What a Nanobody Needs to Hold an L7Ae/L30e-Family Ribosomal Protein

The target is an L7Ae/L30e/S12e/Gadd45 family ribosomal protein from Xylanivirga thermophila, and the binder is a nanobody of 124 residues. Every structure and every binding outcome here is computed, not measured, so each effect is a prediction drawn from a model. Residues are numbered sequentially along each chain.

Target sequence: MQTAKAKNNFFNILGICYGAGKMTTGSFAVERSIRKQKANLVIISKEASANTIKKFSNMCENRNINYIIIGDKLELGRAIGKEEQTILSIMDNNFIRLLLKEIEFLDTGVSSEWLK

Starting nanobody sequence: QVQLQESGGGLVQAGGSLRLSCAASGRTLSLIYMGWFRQAPGKEREFVATVNRLTGSTVYADFVKGRFTLSRDNAKNMVYLQMNSLKPEDTAVYYCGARRLLGGISTLEYEYYWGQGTQVTVSS

In the starting model, all three binder loops meet the target. CDR1 lies along the stretch from Glu61 to Tyr67, where Leu29 forms backbone hydrogen bonds with Glu61 and Tyr67. CDR2 sits over Asn66, Leu100 and Glu104. CDR3 reaches a greasy patch made by the target's Phe10, Phe11 and Ile70, with Lys7 beside it, and also approaches Asp107. Binder framework residues lean on Trp114 and Leu115 near the target's C-terminus. Each variant below changes one or two residues of the best design so far, and replaces it only if predicted to bind better.

The first variant carries L29G in CDR1 and L101I in CDR3. Besides its backbone bonds, Leu29 rests its side chain against the target's Glu61, Asn64, Ile65 and Tyr67, while Leu101 covers Ile70. In this variant, the binder's predicted hold on the target is weaker, so the starting design stays. Gly29 keeps backbone bonds but has no side chain to cover those four residues, and Ile101 only grazes Ile69 and Ile103. Lost hydrophobic contact is a likely reason, though the pair cannot be split.

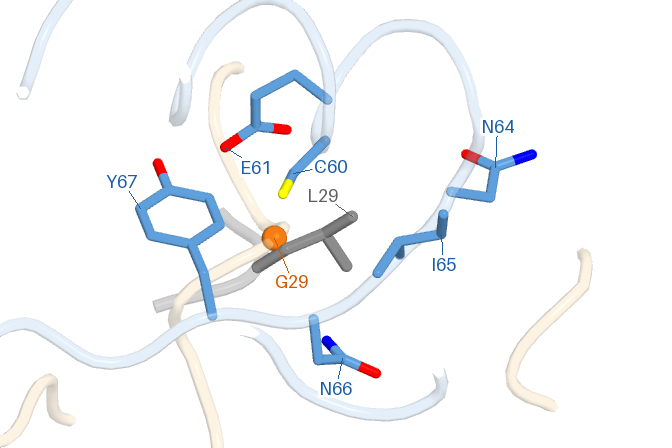
Close-up of L29G, with the old side chain in gray, the new residue in orange and target residues including Glu61, Asn64, Ile65 and Tyr67 in blue. In every panel, a dashed line is a polar contact in that particular model; a bond that most other predictions lack is treated as absent in the text.

Next comes L102F, alone, in CDR3. Leu102 makes only slight contact with the target's Ile69. The binding call for this mutation is a predicted improvement, and L102F is carried forward. Phe102 now lies firmly against Ile69, and Thr50 of the binder gains a hydrogen bond to the backbone of the target's Gly109. The larger aromatic side chain probably covers more of the greasy surface around Ile69.

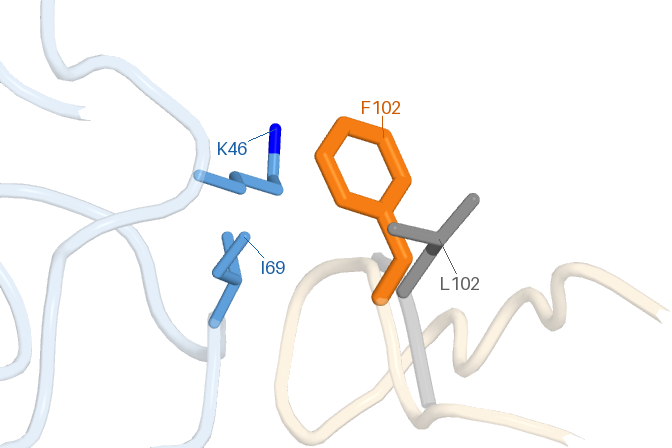
Close-up of L102F beside the target's Lys46 and Ile69.

The third variant combines L54I in CDR2 with I105M in CDR3. Leu54 packs against the target's Asn66 and Leu100, and Ile105 nestles among Lys7, Phe10, Phe11 and Ile70. Introducing both is expected to leave the complex about as strong as before, so neither is kept. Ile54 holds the same two neighbors, and Met105 holds its four and adds Leu106. Both swaps exchange one hydrophobic side chain for another, which plausibly explains the small effect.

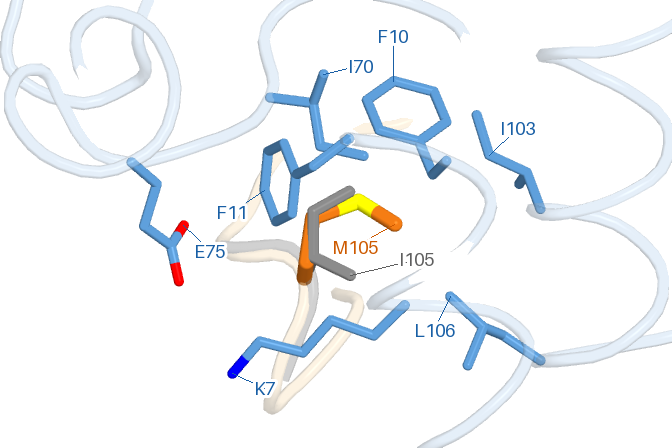
Close-up of I105M near the target's Lys7, Phe10, Phe11 and Ile70.

Now S30G in CDR1 is paired with L108I in CDR3. Ser30 sits against the target's Tyr67, and Leu108 against Ile70 and Leu106. If the two are introduced, the predicted verdict is a large impairment, and the best design so far is unchanged. Ile108 keeps both of its contacts. Gly30 merely brushes Glu61 and Tyr67, and the neighboring Leu29 loses its backbone pairing with Tyr67. Glycine's flexibility may loosen CDR1 here, but the variant does not isolate it.

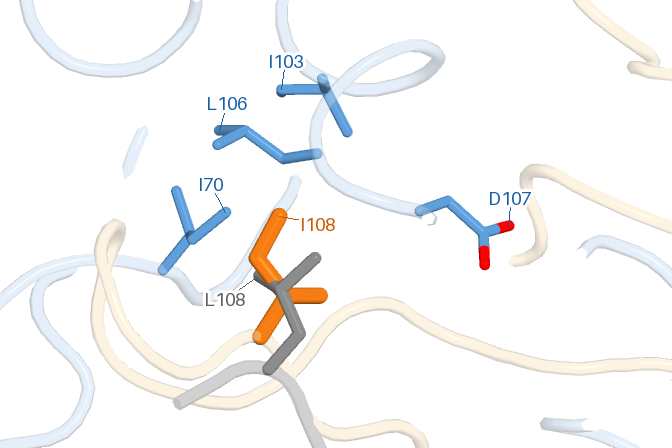
Close-up of L108I near the target's Ile70, Leu106 and Asp107.

The following variant brings S57T in CDR2 and R99K in CDR3. Ser57 hydrogen-bonds to the target's Glu104. Arg99 forms a salt bridge with Asp107 and stacks on Trp114. The pair is expected to strengthen the complex, and both mutations are carried forward. Thr57 keeps the bond to Glu104, as its hydroxyl allows. Lys99 still lies on Trp114 but gives up the salt bridge, while the binder's Tyr33 now bonds to the side chain of Asp107 instead of its backbone. The contacts do not clearly explain the gain, nor say which mutation brings it.

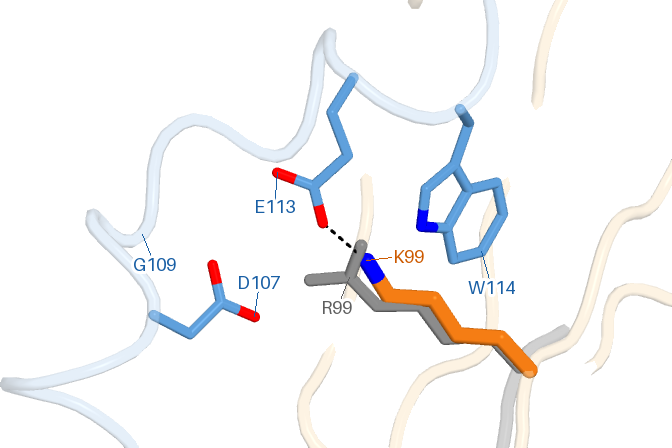
Close-up of R99K near the target's Asp107 and Trp114.

R53Y in CDR2 is then joined by F102L, which returns CDR3 position 102 to leucine. Arg53 hydrogen-bonds to the target's Asn66, and Phe102 covers Ile69. In this variant, the binder's hold is predicted to be much weaker, so Arg53 and Phe102 remain. Tyr53 finds no lasting partner, and Leu102 only skims Lys46 and Ile69. Lys99 gains a salt bridge with Asp107, yet that does not rescue the prediction. Losing both a polar contact and an aromatic one is a reasonable explanation, with the shares unknown.

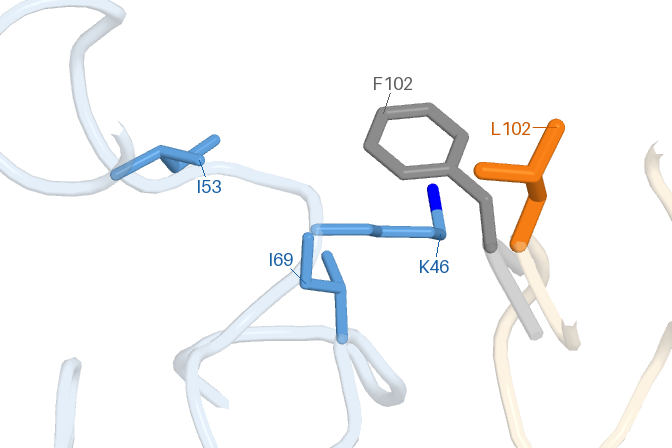
Close-up of F102L near the target's Lys46, Ile53 and Ile69.

The next pair is Y33H in CDR1 and G97W at the base of CDR3. Tyr33 hydrogen-bonds to the target's Asp107 and packs against both Asp107 and Trp114, while Gly97 lightly touches Trp114. The binding call is a prediction of much weaker binding, and neither mutation is kept. His33 retains the hydrogen bond but not the packing, and Trp97 settles on nothing in the target. Elsewhere, Lys99 comes off Trp114, Leu101 off Ile70, and Ser106 loses its bond to Lys7. The great bulk of tryptophan in place of glycine may disturb CDR3, though Y33H could contribute too.

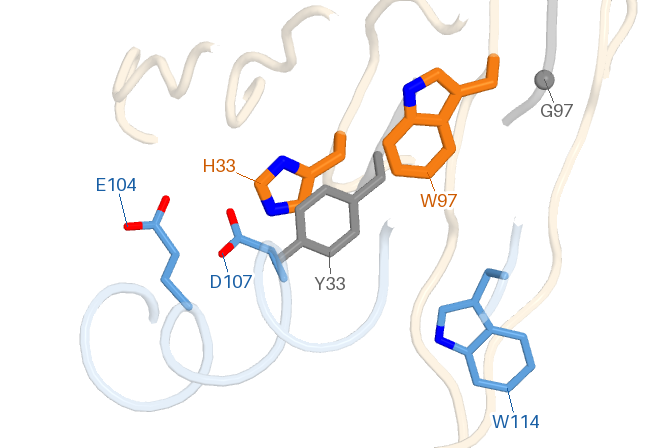
Close-up of Y33H and G97W near the target's Glu104, Asp107 and Trp114.

R53L now arrives with K99R, which restores the original arginine. Arg53 bonds to the target's Asn66, and Lys99 lies on Trp114. Together they are expected to weaken the complex, and the best design so far stands. Arg99 regains its salt bridge with Asp107 and keeps Trp114, but Leu53 makes no steady contact. Leucine cannot offer Asn66 a side-chain hydrogen bond, which may be the cost, although K99R may matter as well.

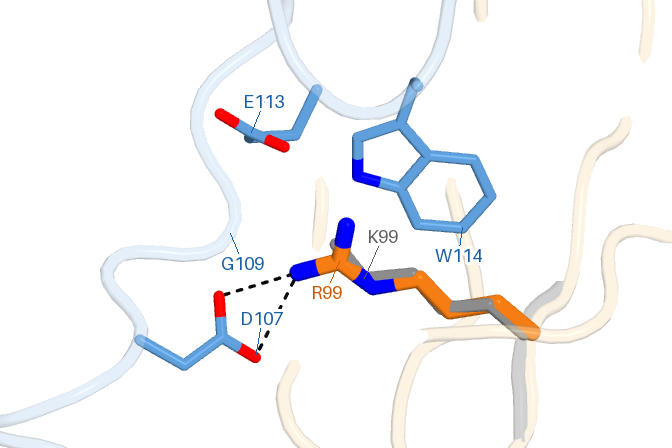
Close-up of K99R near the target's Asp107, Glu113 and Trp114.

I32F, in CDR1, is tried alone. Ile32 makes only passing contact with the target's Ile103. If it is introduced, the predicted verdict is essentially no change, so it is not carried forward. Phe32 does pack against Leu100 and Ile103, as a larger hydrophobic side chain can, but Arg27 loses its hydrogen bond to Ser57 of the target. One may offset the other.

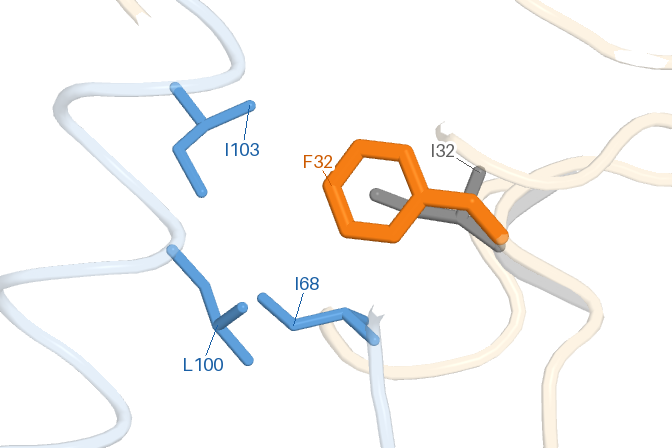
Close-up of I32F near the target's Ile68, Leu100 and Ile103.

The same I32F is next combined with L29N, also in CDR1. Leu29 holds Glu61 and Tyr67 through its backbone and covers Glu61, Asn64, Ile65 and Tyr67, and Ile32 again just touches Ile103. This variant is predicted to hold the target more strongly, and both mutations are carried forward. Asn29 keeps every contact of Leu29 and adds hydrogen bonds to Asn64 and Asn66, while Phe32 packs on Leu100 and Ile103. Since I32F alone brings no clear change, the gain points to Asn29, or to the two together; a polar side chain suits two neighboring asparagines.

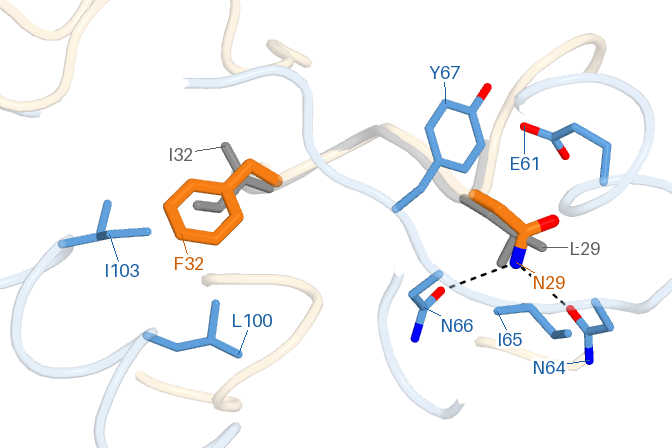
Close-up of L29N and I32F near the target's Glu61, Asn64, Asn66, Leu100 and Ile103.

R27T in CDR1 and Y112E in CDR3 follow. Arg27 hydrogen-bonds to the target's Asn58 and lies against Glu61, and Tyr112 stacks on Trp114. The pair is expected to leave binding about where it was, so the best design so far remains. Thr27 still touches Glu61 but drops the bond to Asn58, and Glu112 only glances off Leu115. New contacts from the binder's Tyr33 and Ile105 may compensate. These edge positions seem tolerant, at least when changed together.

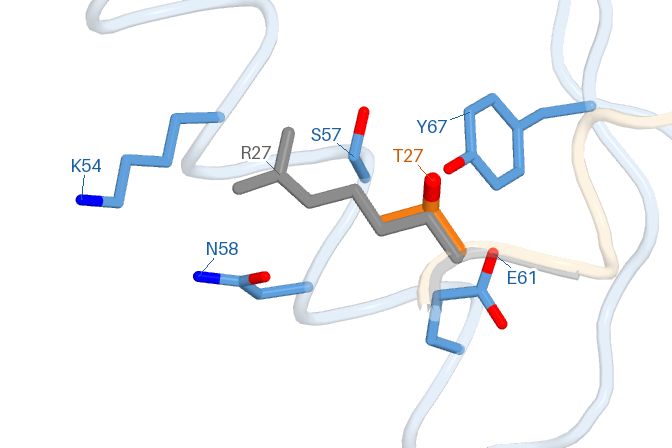
Close-up of R27T near the target's Ser57, Asn58 and Glu61.

N29G tests position 29 by itself. Asn29 combines its backbone bonds to the target's Glu61 and Tyr67 with side-chain bonds to Asn64 and Asn66 and packing along the strand. The mutation is predicted to weaken binding greatly, and Asn29 stays. Gly29 keeps only the backbone bonds, and Leu101 in CDR3 also loses Ile68, Ile70 and Ile103. With a single change, the cost can be traced to the missing side chain, whose absence probably also frees the loop to move.

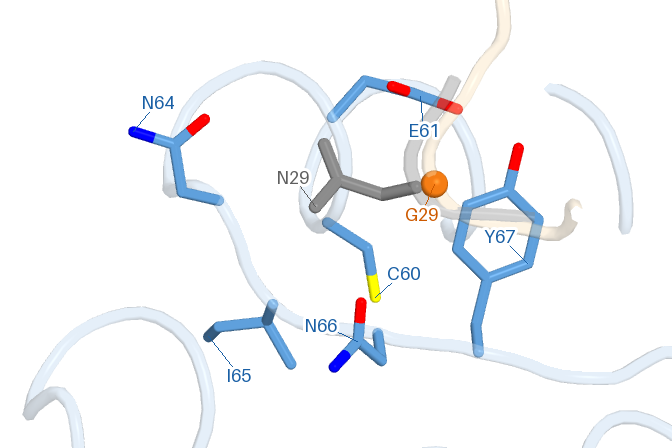
Close-up of N29G near the target's Glu61, Asn64, Ile65, Asn66 and Tyr67.

N52R and L54I both fall in CDR2. Asn52 hydrogen-bonds to the target's Glu104 and packs on it; Leu54 covers Asn66 and Leu100. In this variant, the predicted hold is much weaker, and neither mutation is kept. Arg52 forms the salt bridge with Glu104 that its charge would suggest, and Ile54 keeps both neighbors. Yet Phe32 leaves Leu100, and Phe102 loses a backbone pairing with Ile69. Because L54I appears in an earlier variant with little effect, N52R is the likelier culprit, perhaps because arginine is so much larger than asparagine.

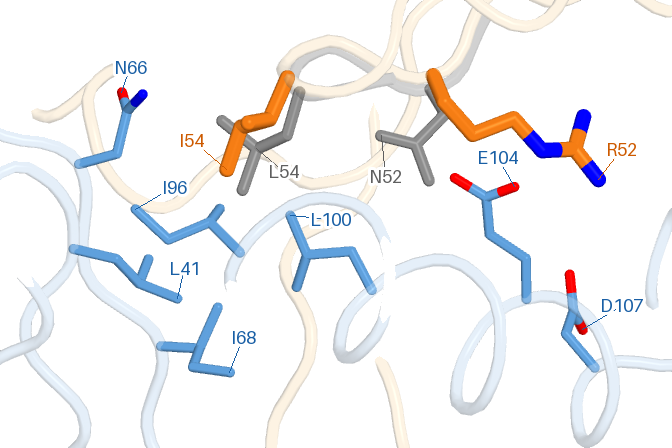
Close-up of N52R and L54I near the target's Asn66, Leu100 and Glu104.

T57G in CDR2 is paired with G104E in CDR3. Thr57 hydrogen-bonds to the target's Lys101 and Glu104, and Gly104 lightly touches Lys46, Ile70, Gly71 and Glu75. Together they are expected to weaken the complex severely, so the best design so far stands. The whole binder shifts in the model. Gly57 has no contact left, Glu104 of the binder lies against Ile69, and the bonds from Asn29 and Arg53 to Asn66 disappear. A charged side chain against a hydrophobic one is a plausible problem, as is the lost hydroxyl.

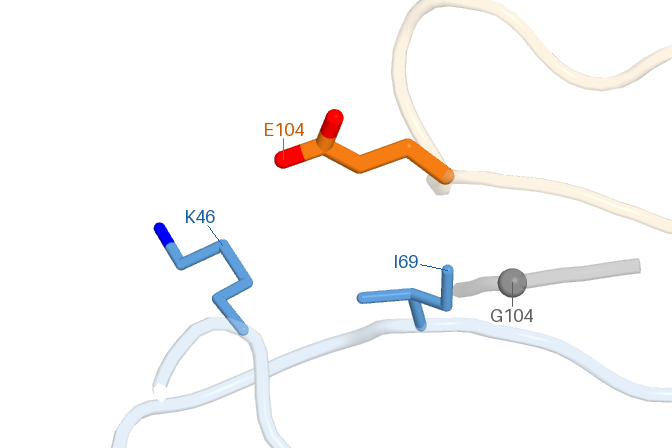
Close-up of G104E near the target's Lys46 and Ile69, with the old binder laid onto the new pose.

T57S asks a gentler question at the same CDR2 position, where Thr57 bonds to the target's Lys101 and Glu104. The binding call is a predicted tie, and threonine is retained. Ser57 keeps the bond to Glu104 but not the one to Lys101. The shared hydroxyl probably accounts for the similar result.

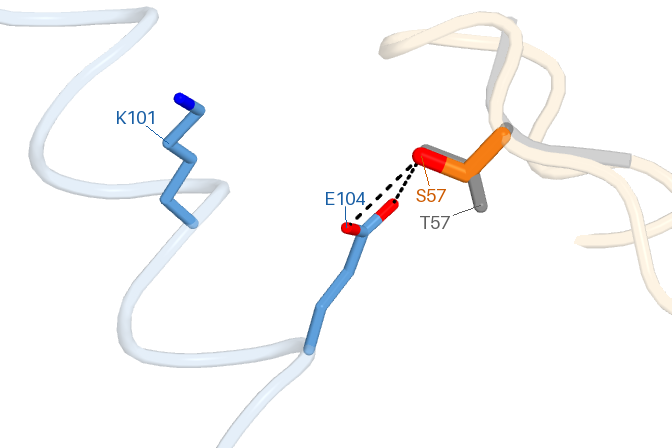
Close-up of T57S near the target's Lys101 and Glu104.

T28N in CDR1 now joins N52K in CDR2. Thr28 bonds to the target's Glu61 through its backbone, and Asn52 bonds to and packs on Glu104. If both are introduced, the predicted verdict is a large impairment, and neither is kept. Asn28 keeps its backbone bond. Lys52 still packs on Glu104 but loses the hydrogen bond, and Asn29 loses its bond to Asn64 along with packing on Asn64 and Ile65. As with arginine, a long charged side chain seems a poor substitute for Asn52, though T28N may share the blame.

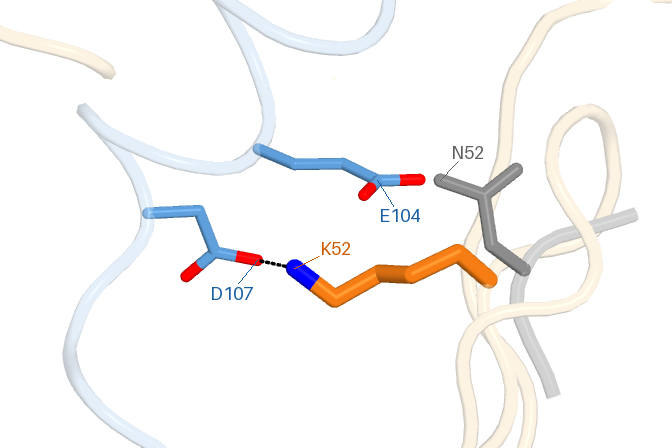
Close-up of N52K near the target's Glu104 and Asp107.

N29Y and F32N alter CDR1 together. Asn29 bonds to the target's Asn64 and Asn66 as well as through its backbone, and Phe32 packs on Leu100 and Ile103. The variant is expected to bind more weakly, and the best design so far is retained. Tyr29 keeps most contacts but loses the bond to Asn66, and Asn32 just brushes Ile68. Placing a polar side chain where a hydrophobic one met Leu100 and Ile103 is one likely cost.

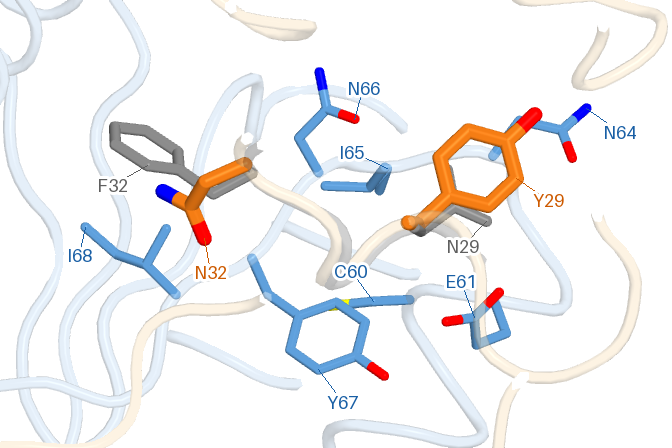
Close-up of N29Y and F32N near the target's Asn64, Asn66, Tyr67 and Ile68.

Last come T28S and S30N, on either side of Asn29. Thr28 uses its backbone to bond to the target's Glu61, and Ser30 rests on Tyr67. In this variant, the predicted hold is weaker, so neither is adopted. Ser28 and Asn30 keep those contacts, but Asn29 loses its bond to Asn66 and Phe102 its backbone pairing with Ile69. The direct contacts do not explain the result; a disturbed CDR1 is only a guess.

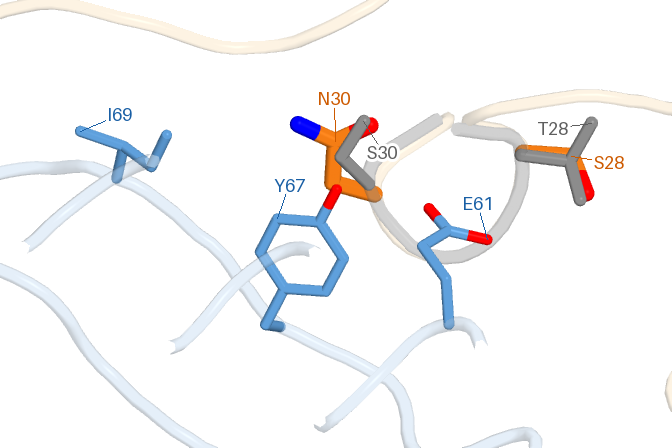
Close-up of T28S and S30N near the target's Glu61, Tyr67 and Ile69.

The overall best is therefore the design carrying L29N, I32F, S57T, R99K and L102F, which is predicted to bind far better than the starting nanobody.

Final nanobody sequence: QVQLQESGGGLVQAGGSLRLSCAASGRTNSLFYMGWFRQAPGKEREFVATVNRLTGTTVYADFVKGRFTLSRDNAKNMVYLQMNSLKPEDTAVYYCGAKRLFGGISTLEYEYYWGQGTQVTVSS

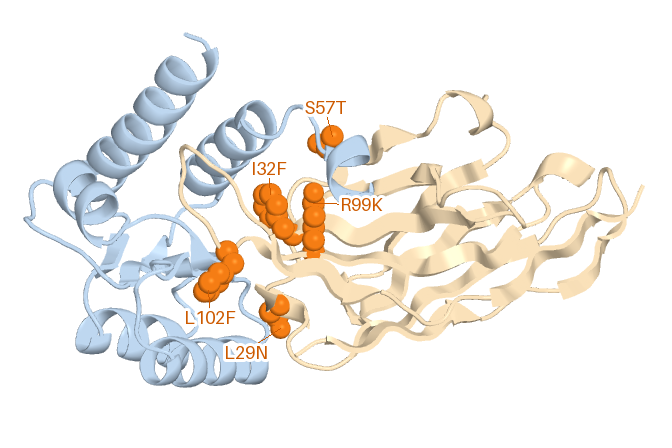
The whole final complex, with the target in pale blue, the binder in pale orange and the side chains that differ from the start as orange spheres.

What does this target want from a binder? The predictions favor a CDR1 that pairs with Glu61 and Tyr67 through its backbone and carries asparagine at position 29, within reach of Asn64 and Asn66. Glycine there is costly even when it is the only change. An aromatic side chain at 102 suits Ile69, and hydrophobic residues at 101 and 105 suit the patch around Ile70. Phenylalanine at 32 reaches Leu100 and Ile103, but shows no clear benefit alone.

In CDR2, the predictions favor a short polar residue at 52 and a small hydroxyl-bearing one at 57, both facing Glu104. A positive charge at 52 looks attractive on paper, yet both variants that carry one fare much worse, each alongside a second mutation. Arginine at 53 appears worth keeping for Asn66, since both replacements lose that contact in weaker variants, again never alone. Position 54 accepts leucine or isoleucine in one pairing with little change. Near Asp107 and Trp114, lysine at 99 serves well without a lasting salt bridge, and tyrosine at 33 looks worth keeping. Finally, the predictions advise caution with bulk at 97, charge at 104 and glycine at 30, though each was tested only in company.